The target is an antitoxin Xre-like helix-turn-helix domain-containing protein from Ruegeria, and the sequence shown may be just one domain of it. Its binding site is mostly helical, with leucines and isoleucines lying among polar, charged and aromatic side chains.

Target sequence: MSYSVRTIVILNDIKPGKFKDLEQARIDLGLTVKDLADLLQVSEATVYRAKKAPNKKLTPLESLLLGHLRENYLRPLSLA

The starting design is a 75-residue minibinder: SAEELIEEAEELEEKLAEEMEEVDEESEEGKKRLKQLMYMYAQLGLAIRMFKLRRTPGNRRVLRNSINKARRVLQ

Modelled complex:
Amino acid sequence: MSYSVRTIVILNDIKPGKFKDLEQARIDLGLTVKDLADLLQVSEATVYRAKKAPNKKLTPLESLLLGHLRENYLRPLSLA
Amino acid sequence: SAEELIEEAEELEEKLAEEMEEVDEESEEGKKRLKQLMYMYAQLGLAIRMFKLRRTPGNRRVLRNSINKARRVLQ
Repeated sequence: MSYSVRTIVILNDIKPGKFKDLEQARIDLGLTVKDLADLLQVSEATVYRAKKAPNKKLTPLESLLLGHLRENYLRPLSLA
Repeated sequence: SAEELIEEAEELEEKLAEEMEEVDEESEEGKKRLKQLMYMYAQLGLAIRMFKLRRTPGNRRVLRNSINKARRVLQ
């Protein structure tokens, strides 16, 4: 999936997390670095560079992916 | 079958893209509609990619749910 300029503008109000949050979601789901790169449509090298900056603010696409993973695959039990 | 589910999802993904092309984003109603469509388009696309990466019952369920939501958005 690729995003147009219109997509980026409309989604701009998504509150960004940090790359460490996305990396933790990847680990929790058992996804490889390659899997994450494929989901983001970037190279594995891009993901490895991002891992070296864990407090970097997520891009809009990375934020959308993190929200999707949390909502659909990682939704924690509220009491657990 | 998994292949049939993916085909169904990809057809809906295409219909969402077509619907987005028709929205007039200058009005407030149009902006809200476009945001709804773009969110659903992204959610469905990510669910498809996740199911292609691994064909688990959980990923199948998320994809089916995304298909159902996309159909409701398009009606």

Everything said here about binding, structures and outcomes alike, is computed rather than measured.

The binder's second helix makes most of the starting contacts, running from target I10 past target L64 and H68 to target L39. Each mutant is made from and compared with the parent, the best design so far. Residues belong to the binder unless marked as the target's.

## Mutant 1

Is L34Y/V62M tolerated without loss of affinity?

Prediction: No, much of the computed affinity is lost. In the parent, L34 rests against target I10, and V62, in the third helix, against target N72 and Y73. The mutant cannot be placed reliably on the target. Larger side chains may crowd these spots, but neither mutation can be blamed individually.

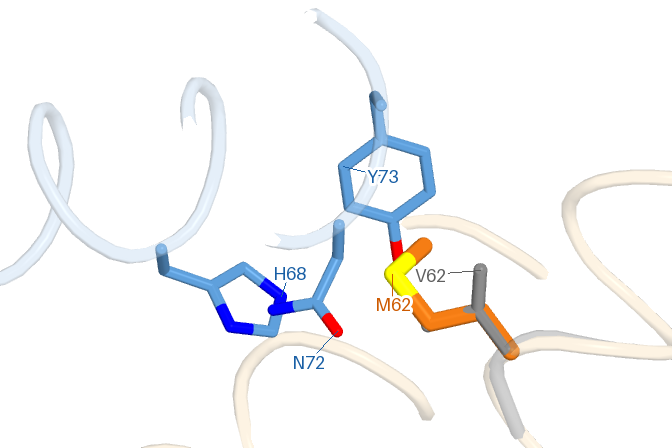
V62M, overlaid on the parent's pose near target H68, N72 and Y73, with the old side chain gray, the new one orange and target residues blue. Throughout, dashed lines are the polar contacts of just the one model drawn; the description keeps to bonds found in a majority of the models.

## Mutant 2

Say what M20Q does to the interaction with the target.

Prediction: It loosens the modelled interaction. M20, in the first helix, only grazes target R6, yet the glutamine mutant has no dependable binding position. So slight a contact does not explain the loss; perhaps a hydrophobic residue here supports the binder's own fold.

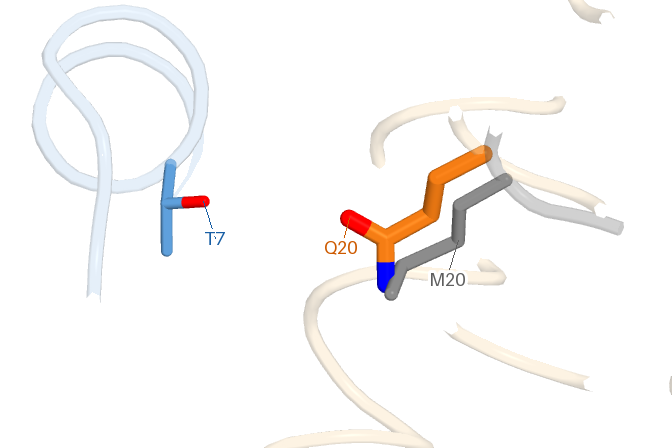
M20Q, shown with target T7.

## Mutant 3

Does M20S/Q43A weaken or strengthen the binder's grip?

Prediction: It greatly weakens the expected grip. The parent's Q43, in the second helix, hydrogen-bonds to target H68 and N72, which alanine's side chain cannot do. Serine also replaces the hydrophobic M20. Either change could matter, and the mutant's placement is too uncertain to reveal new contacts.

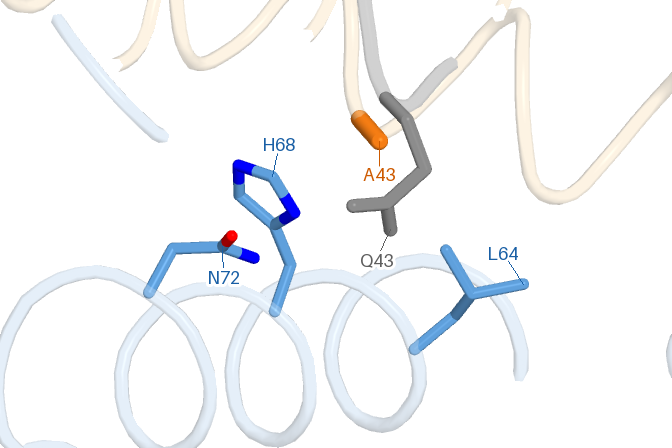
Q43A beside target L64, H68 and N72.

## Mutant 4

Is M20F/V62A bad news for binding?

Prediction: No, the news is neutral for computed binding, and the parent stays. F20 lies against target Y3 and R6 and forms a backbone hydrogen bond to that arginine. A62 keeps target Y73 but gives up target N72, while Q43 and R49 each lose a hydrogen bond. Gains and losses may cancel.

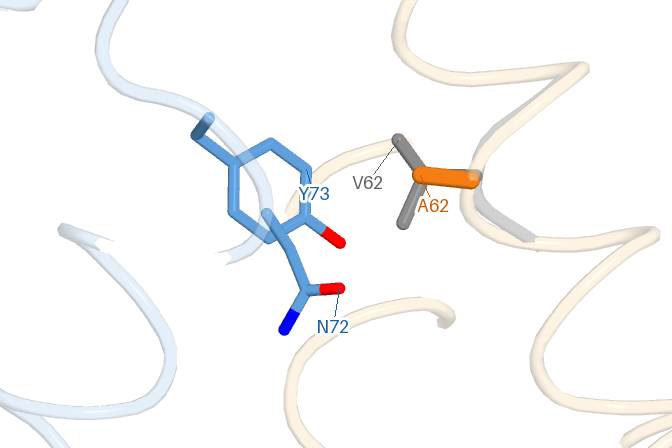
V62A with target N72 and Y73.

## Mutant 5

True or false: A42L would boost affinity for the target.

Prediction: False; predicted affinity goes down. A42, midway along the second helix, sits against target Y3 and L64. Leucine meets target L61 and L64, while M38 loses target R6 and I10 and Q43 loses its hydrogen bond to target H68. The extra bulk may push neighboring contacts apart.

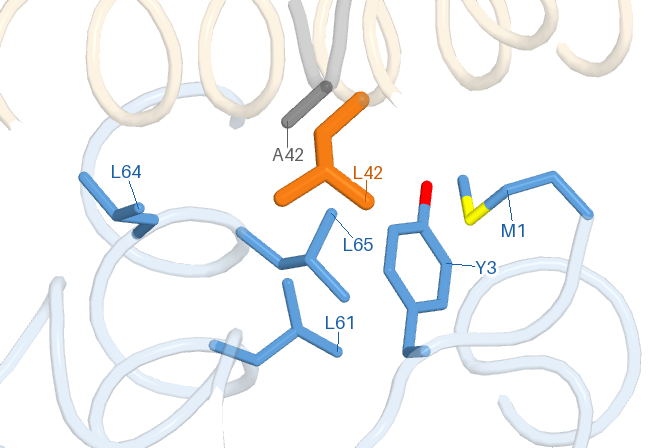
A42L among target M1, Y3, L61, L64 and L65.

## Mutant 6

Is binding to the target enhanced by Y39I?

Prediction: Yes, modelled binding is enhanced, and Y39I is carried forward. Both side chains reach from the second helix to target L64. Elsewhere, Y41 gains target Y3 and L46 gains target L39 and L69, although A42 and M50 shed contacts. The smaller, nonpolar isoleucine may let the helix settle better on this leucine-rich surface.

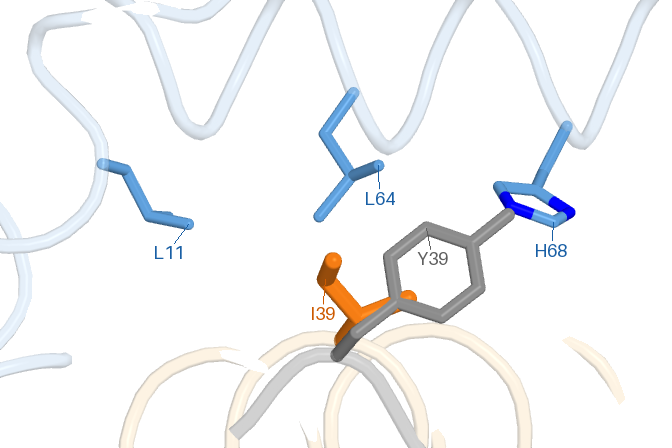
Y39I near target L11, L64 and H68.

## Mutant 7

Is L34I/Q43H tolerated without loss of affinity?

Prediction: No, expected affinity falls sharply. I34 retains target I10 but lacks leucine's contact with target R6, while H43 leans on target H68 as glutamine does. M38 also loses target I10, and R49 its hydrogen bond to the backbone of target D38. The two mutations' effects cannot be separated.

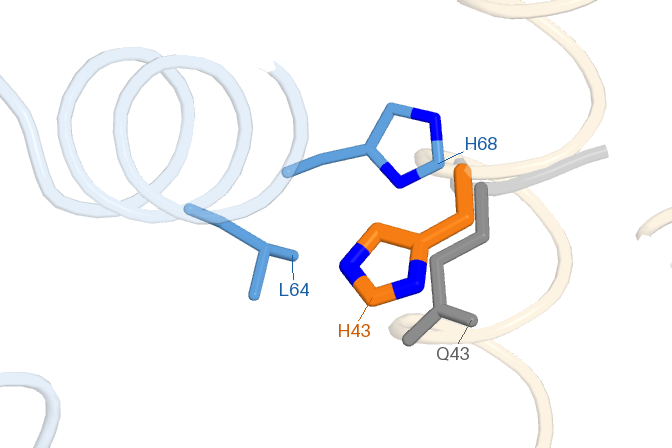
Q43H beside target L64 and H68.

## Mutant 8

Say what M38V does to the interaction with the target.

Prediction: It tightens the computed interaction, and M38V joins Y39I in the parent. At this second-helix position, methionine touches target T7 and I10, whereas valine touches target T7 and L11. Loop residues V23 and E25 add contacts with target R6, and A42 regains target L64. A shorter hydrophobic side chain plausibly permits a closer approach.

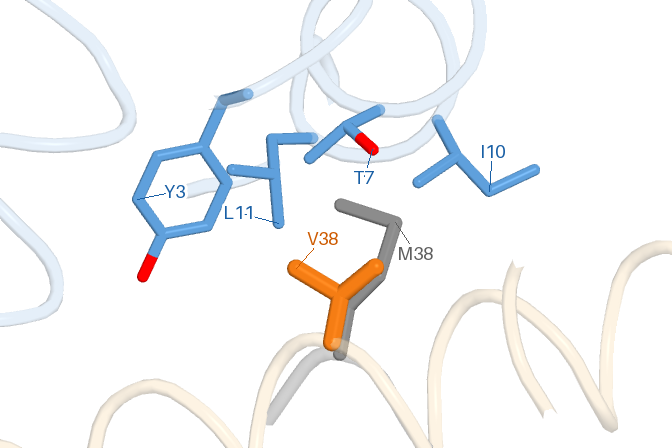
M38V among target Y3, T7, I10 and L11.

## Mutant 9

Would I39L/A47S weaken or strengthen the grip on the target?

Prediction: It weakens the modelled grip severely. L39 still meets target L64. A47, in the second helix, hardly reaches target Y73, while serine there hydrogen-bonds to target H68. V23 loses its backbone bond to target R6 and L46 loses target Y73, but other contacts appear, so the size of the drop is unexplained.

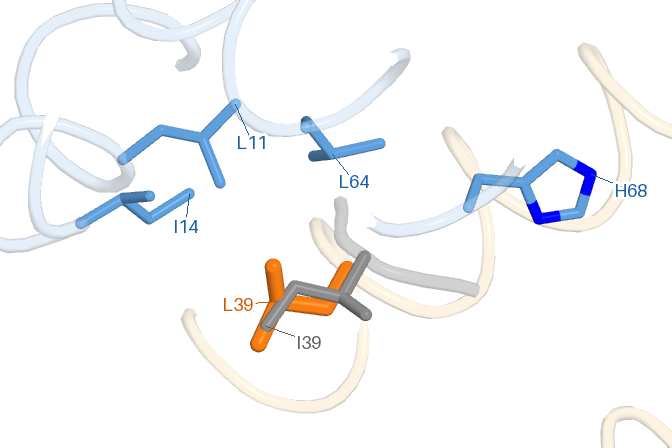
I39L with target L11, I14, L64 and H68.

## Mutant 10

Is K31E bad news for binding?

Prediction: No, predicted binding is about the same, and the parent keeps K31. Both side chains, early in the second helix, lie against target I10, though the mutant loses a contact each at L34 and L46. Tolerance of the reversed charge suggests that the side chain's carbon stem supplies the contact.

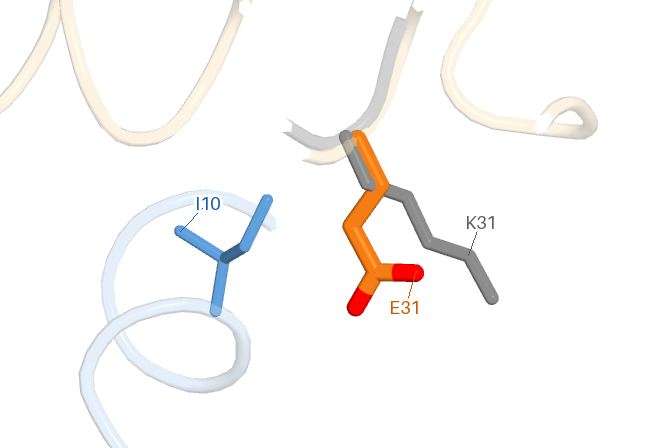
K31E next to target I10.

## Mutant 11

True or false: N59S would raise the binder's affinity.

Prediction: False; computed affinity declines. N59, in the third helix, rests on target Y73, which the shorter serine only brushes. I39 and A42 also lose target L64, and Q43 loses target H68, despite gains elsewhere. Asparagine's reach may help keep the binder seated.

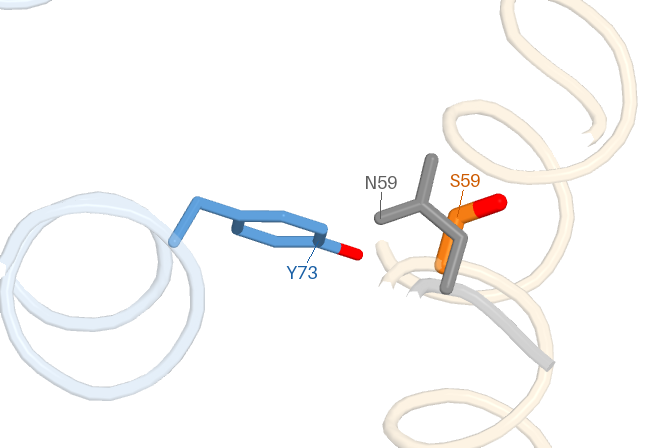
N59S beside target Y73.

## Mutant 12

Is binding enhanced in the A42K/V62F mutant?

Prediction: No, expected binding is greatly diminished. The parent's A42 touches target L64 and its V62 touches target Y73, but no trustworthy arrangement emerges for the mutant. A long, charged lysine probably suits the leucine surface poorly, and phenylalanine may be too large, though neither is tested alone.

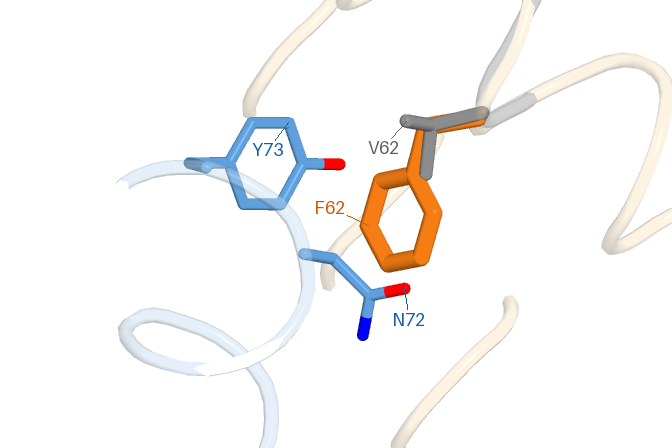
V62F, overlaid on the parent's pose, with target N72 and Y73.

## Mutant 13

Can the binder take Q43N without losing affinity?

Prediction: No, modelled affinity is lost. Asparagine keeps the contact with target H68 and even adds a hydrogen bond to it. However, A42 loses target L64, L46 loses target Y73, and R49 loses its bond to target D38. Bonding through a shorter side chain may shift the helix unfavorably.

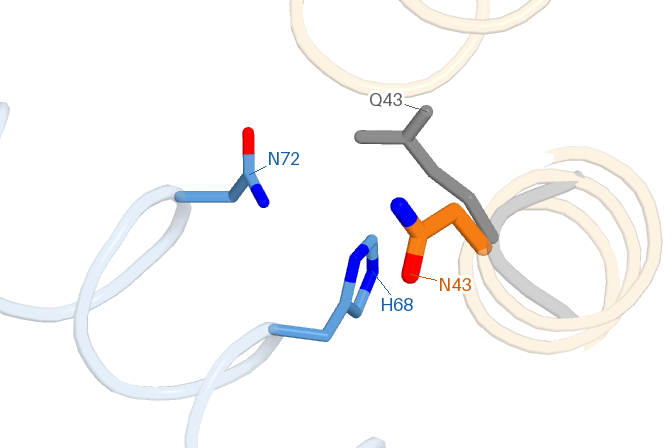
Q43N near target H68 and N72.

## Mutant 14

Say what L34D does to the interaction with the target.

Prediction: It loosens the computed interaction drastically. Leucine lies against target R6 and I10. Aspartate keeps the latter and forms a salt bridge with the former, but M20 and V23 lose their backbone hydrogen bonds to that arginine, and K31 loses target I10. The new charge pair apparently cannot replace those bonds and leucine's hydrophobic surface.

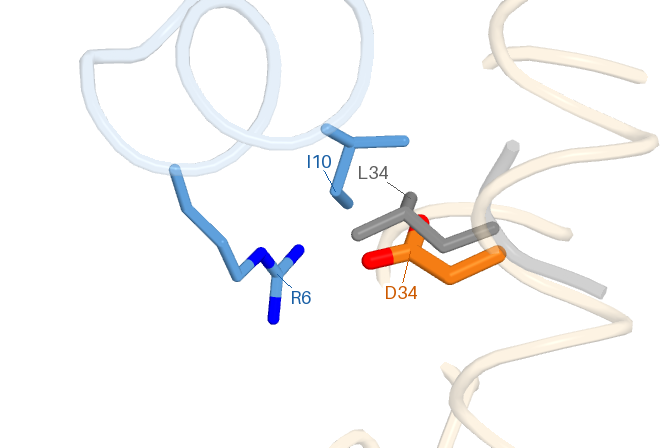
L34D with target R6 and I10.

## Mutant 15

Does Q43Y/A47D weaken or strengthen the binder's hold?

Prediction: It strengthens the predicted hold, and both mutations enter the parent. Y43 spans target L64 and H68, where glutamine meets only the histidine. Unlike alanine, D47 hydrogen-bonds to target H68 and Y73. L46 gains target L65, while Y41, A42 and L53 each lose a contact. Aromatic packing and polar bonds may both help, but the credit belongs to the pair.

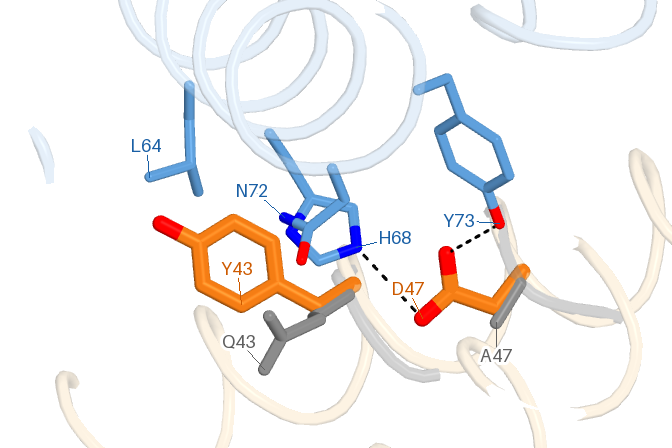
Q43Y/A47D among target L64, H68, N72 and Y73.

## Mutant 16

Does L53F spell trouble for binding?

Prediction: No, expected binding is essentially level, and the parent is retained. Late in the second helix, leucine touches target D35, and phenylalanine adds target L31 and L39. Yet R49 and R54 lose hydrogen bonds to the target's backbone, which may offset the broader packing.

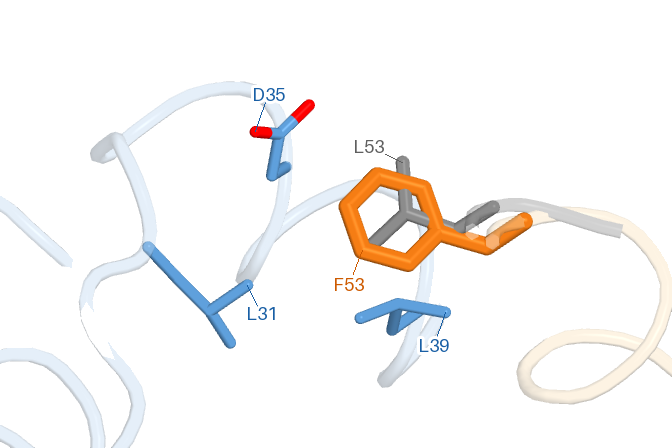
L53F beside target L31, D35 and L39.

## Mutant 17

True or false: E25A/R54S would boost affinity.

Prediction: False; computed affinity stays about level, and neither mutation is kept. E25 gives up its salt bridge with target R6, and R54 its hydrogen bonds to the backbone of target L29 and G30. Their replacements make little or no contact. These polar loop interactions may contribute little because water competes for them.

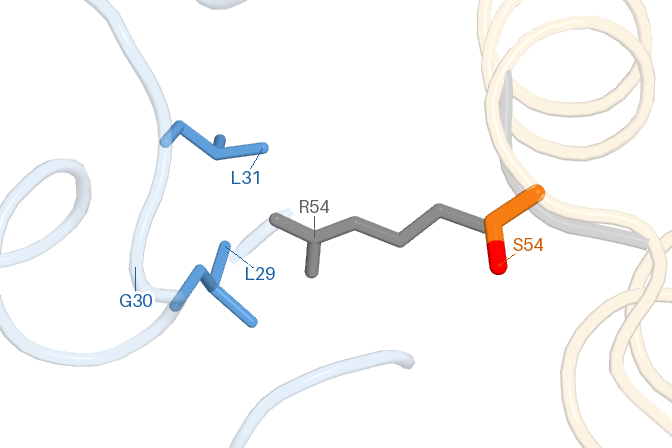
R54S near target L29, G30 and L31.

## What the target wants

The best design carries M38V/Y39I/Q43Y/A47D and is predicted to bind far better than the starting one.

Final sequence: SAEELIEEAEELEEKLAEEMEEVDEESEEGKKRLKQLVIMYAYLGLDIRMFKLRRTPGNRRVLRNSINKARRVLQ

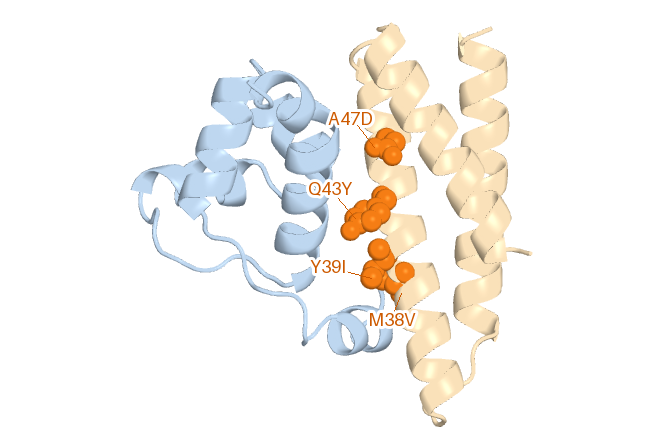
The whole final complex, with the target pale blue, the binder pale orange and the side chains of M38V/Y39I/Q43Y/A47D as orange spheres.

The predictions favor a second helix that lays compact hydrophobic side chains on the target: valine at 38 against target T7 and L11, isoleucine at 39 against target L64, and a small alanine at 42. Leucine is preferred at 34, beside target R6 and I10. Around target H68 and Y73, the favored combination is an aromatic Y43 with a hydrogen-bonding D47, supported by N59 and a modestly sized residue at 62. L46, R49 and M50 also carry the modelled interface, though no mutant tests them.

The predictions argue against aspartate at 34, added bulk at 42, a polar residue at 20, and shorter side chains at 43 or 59. Large residues at 62 are suspect too, but appear only in double mutants. Positions 25, 31, 53 and 54 look more forgiving. A new hydrogen bond or salt bridge is not enough to improve predicted binding, so each should be weighed against the contacts lost elsewhere.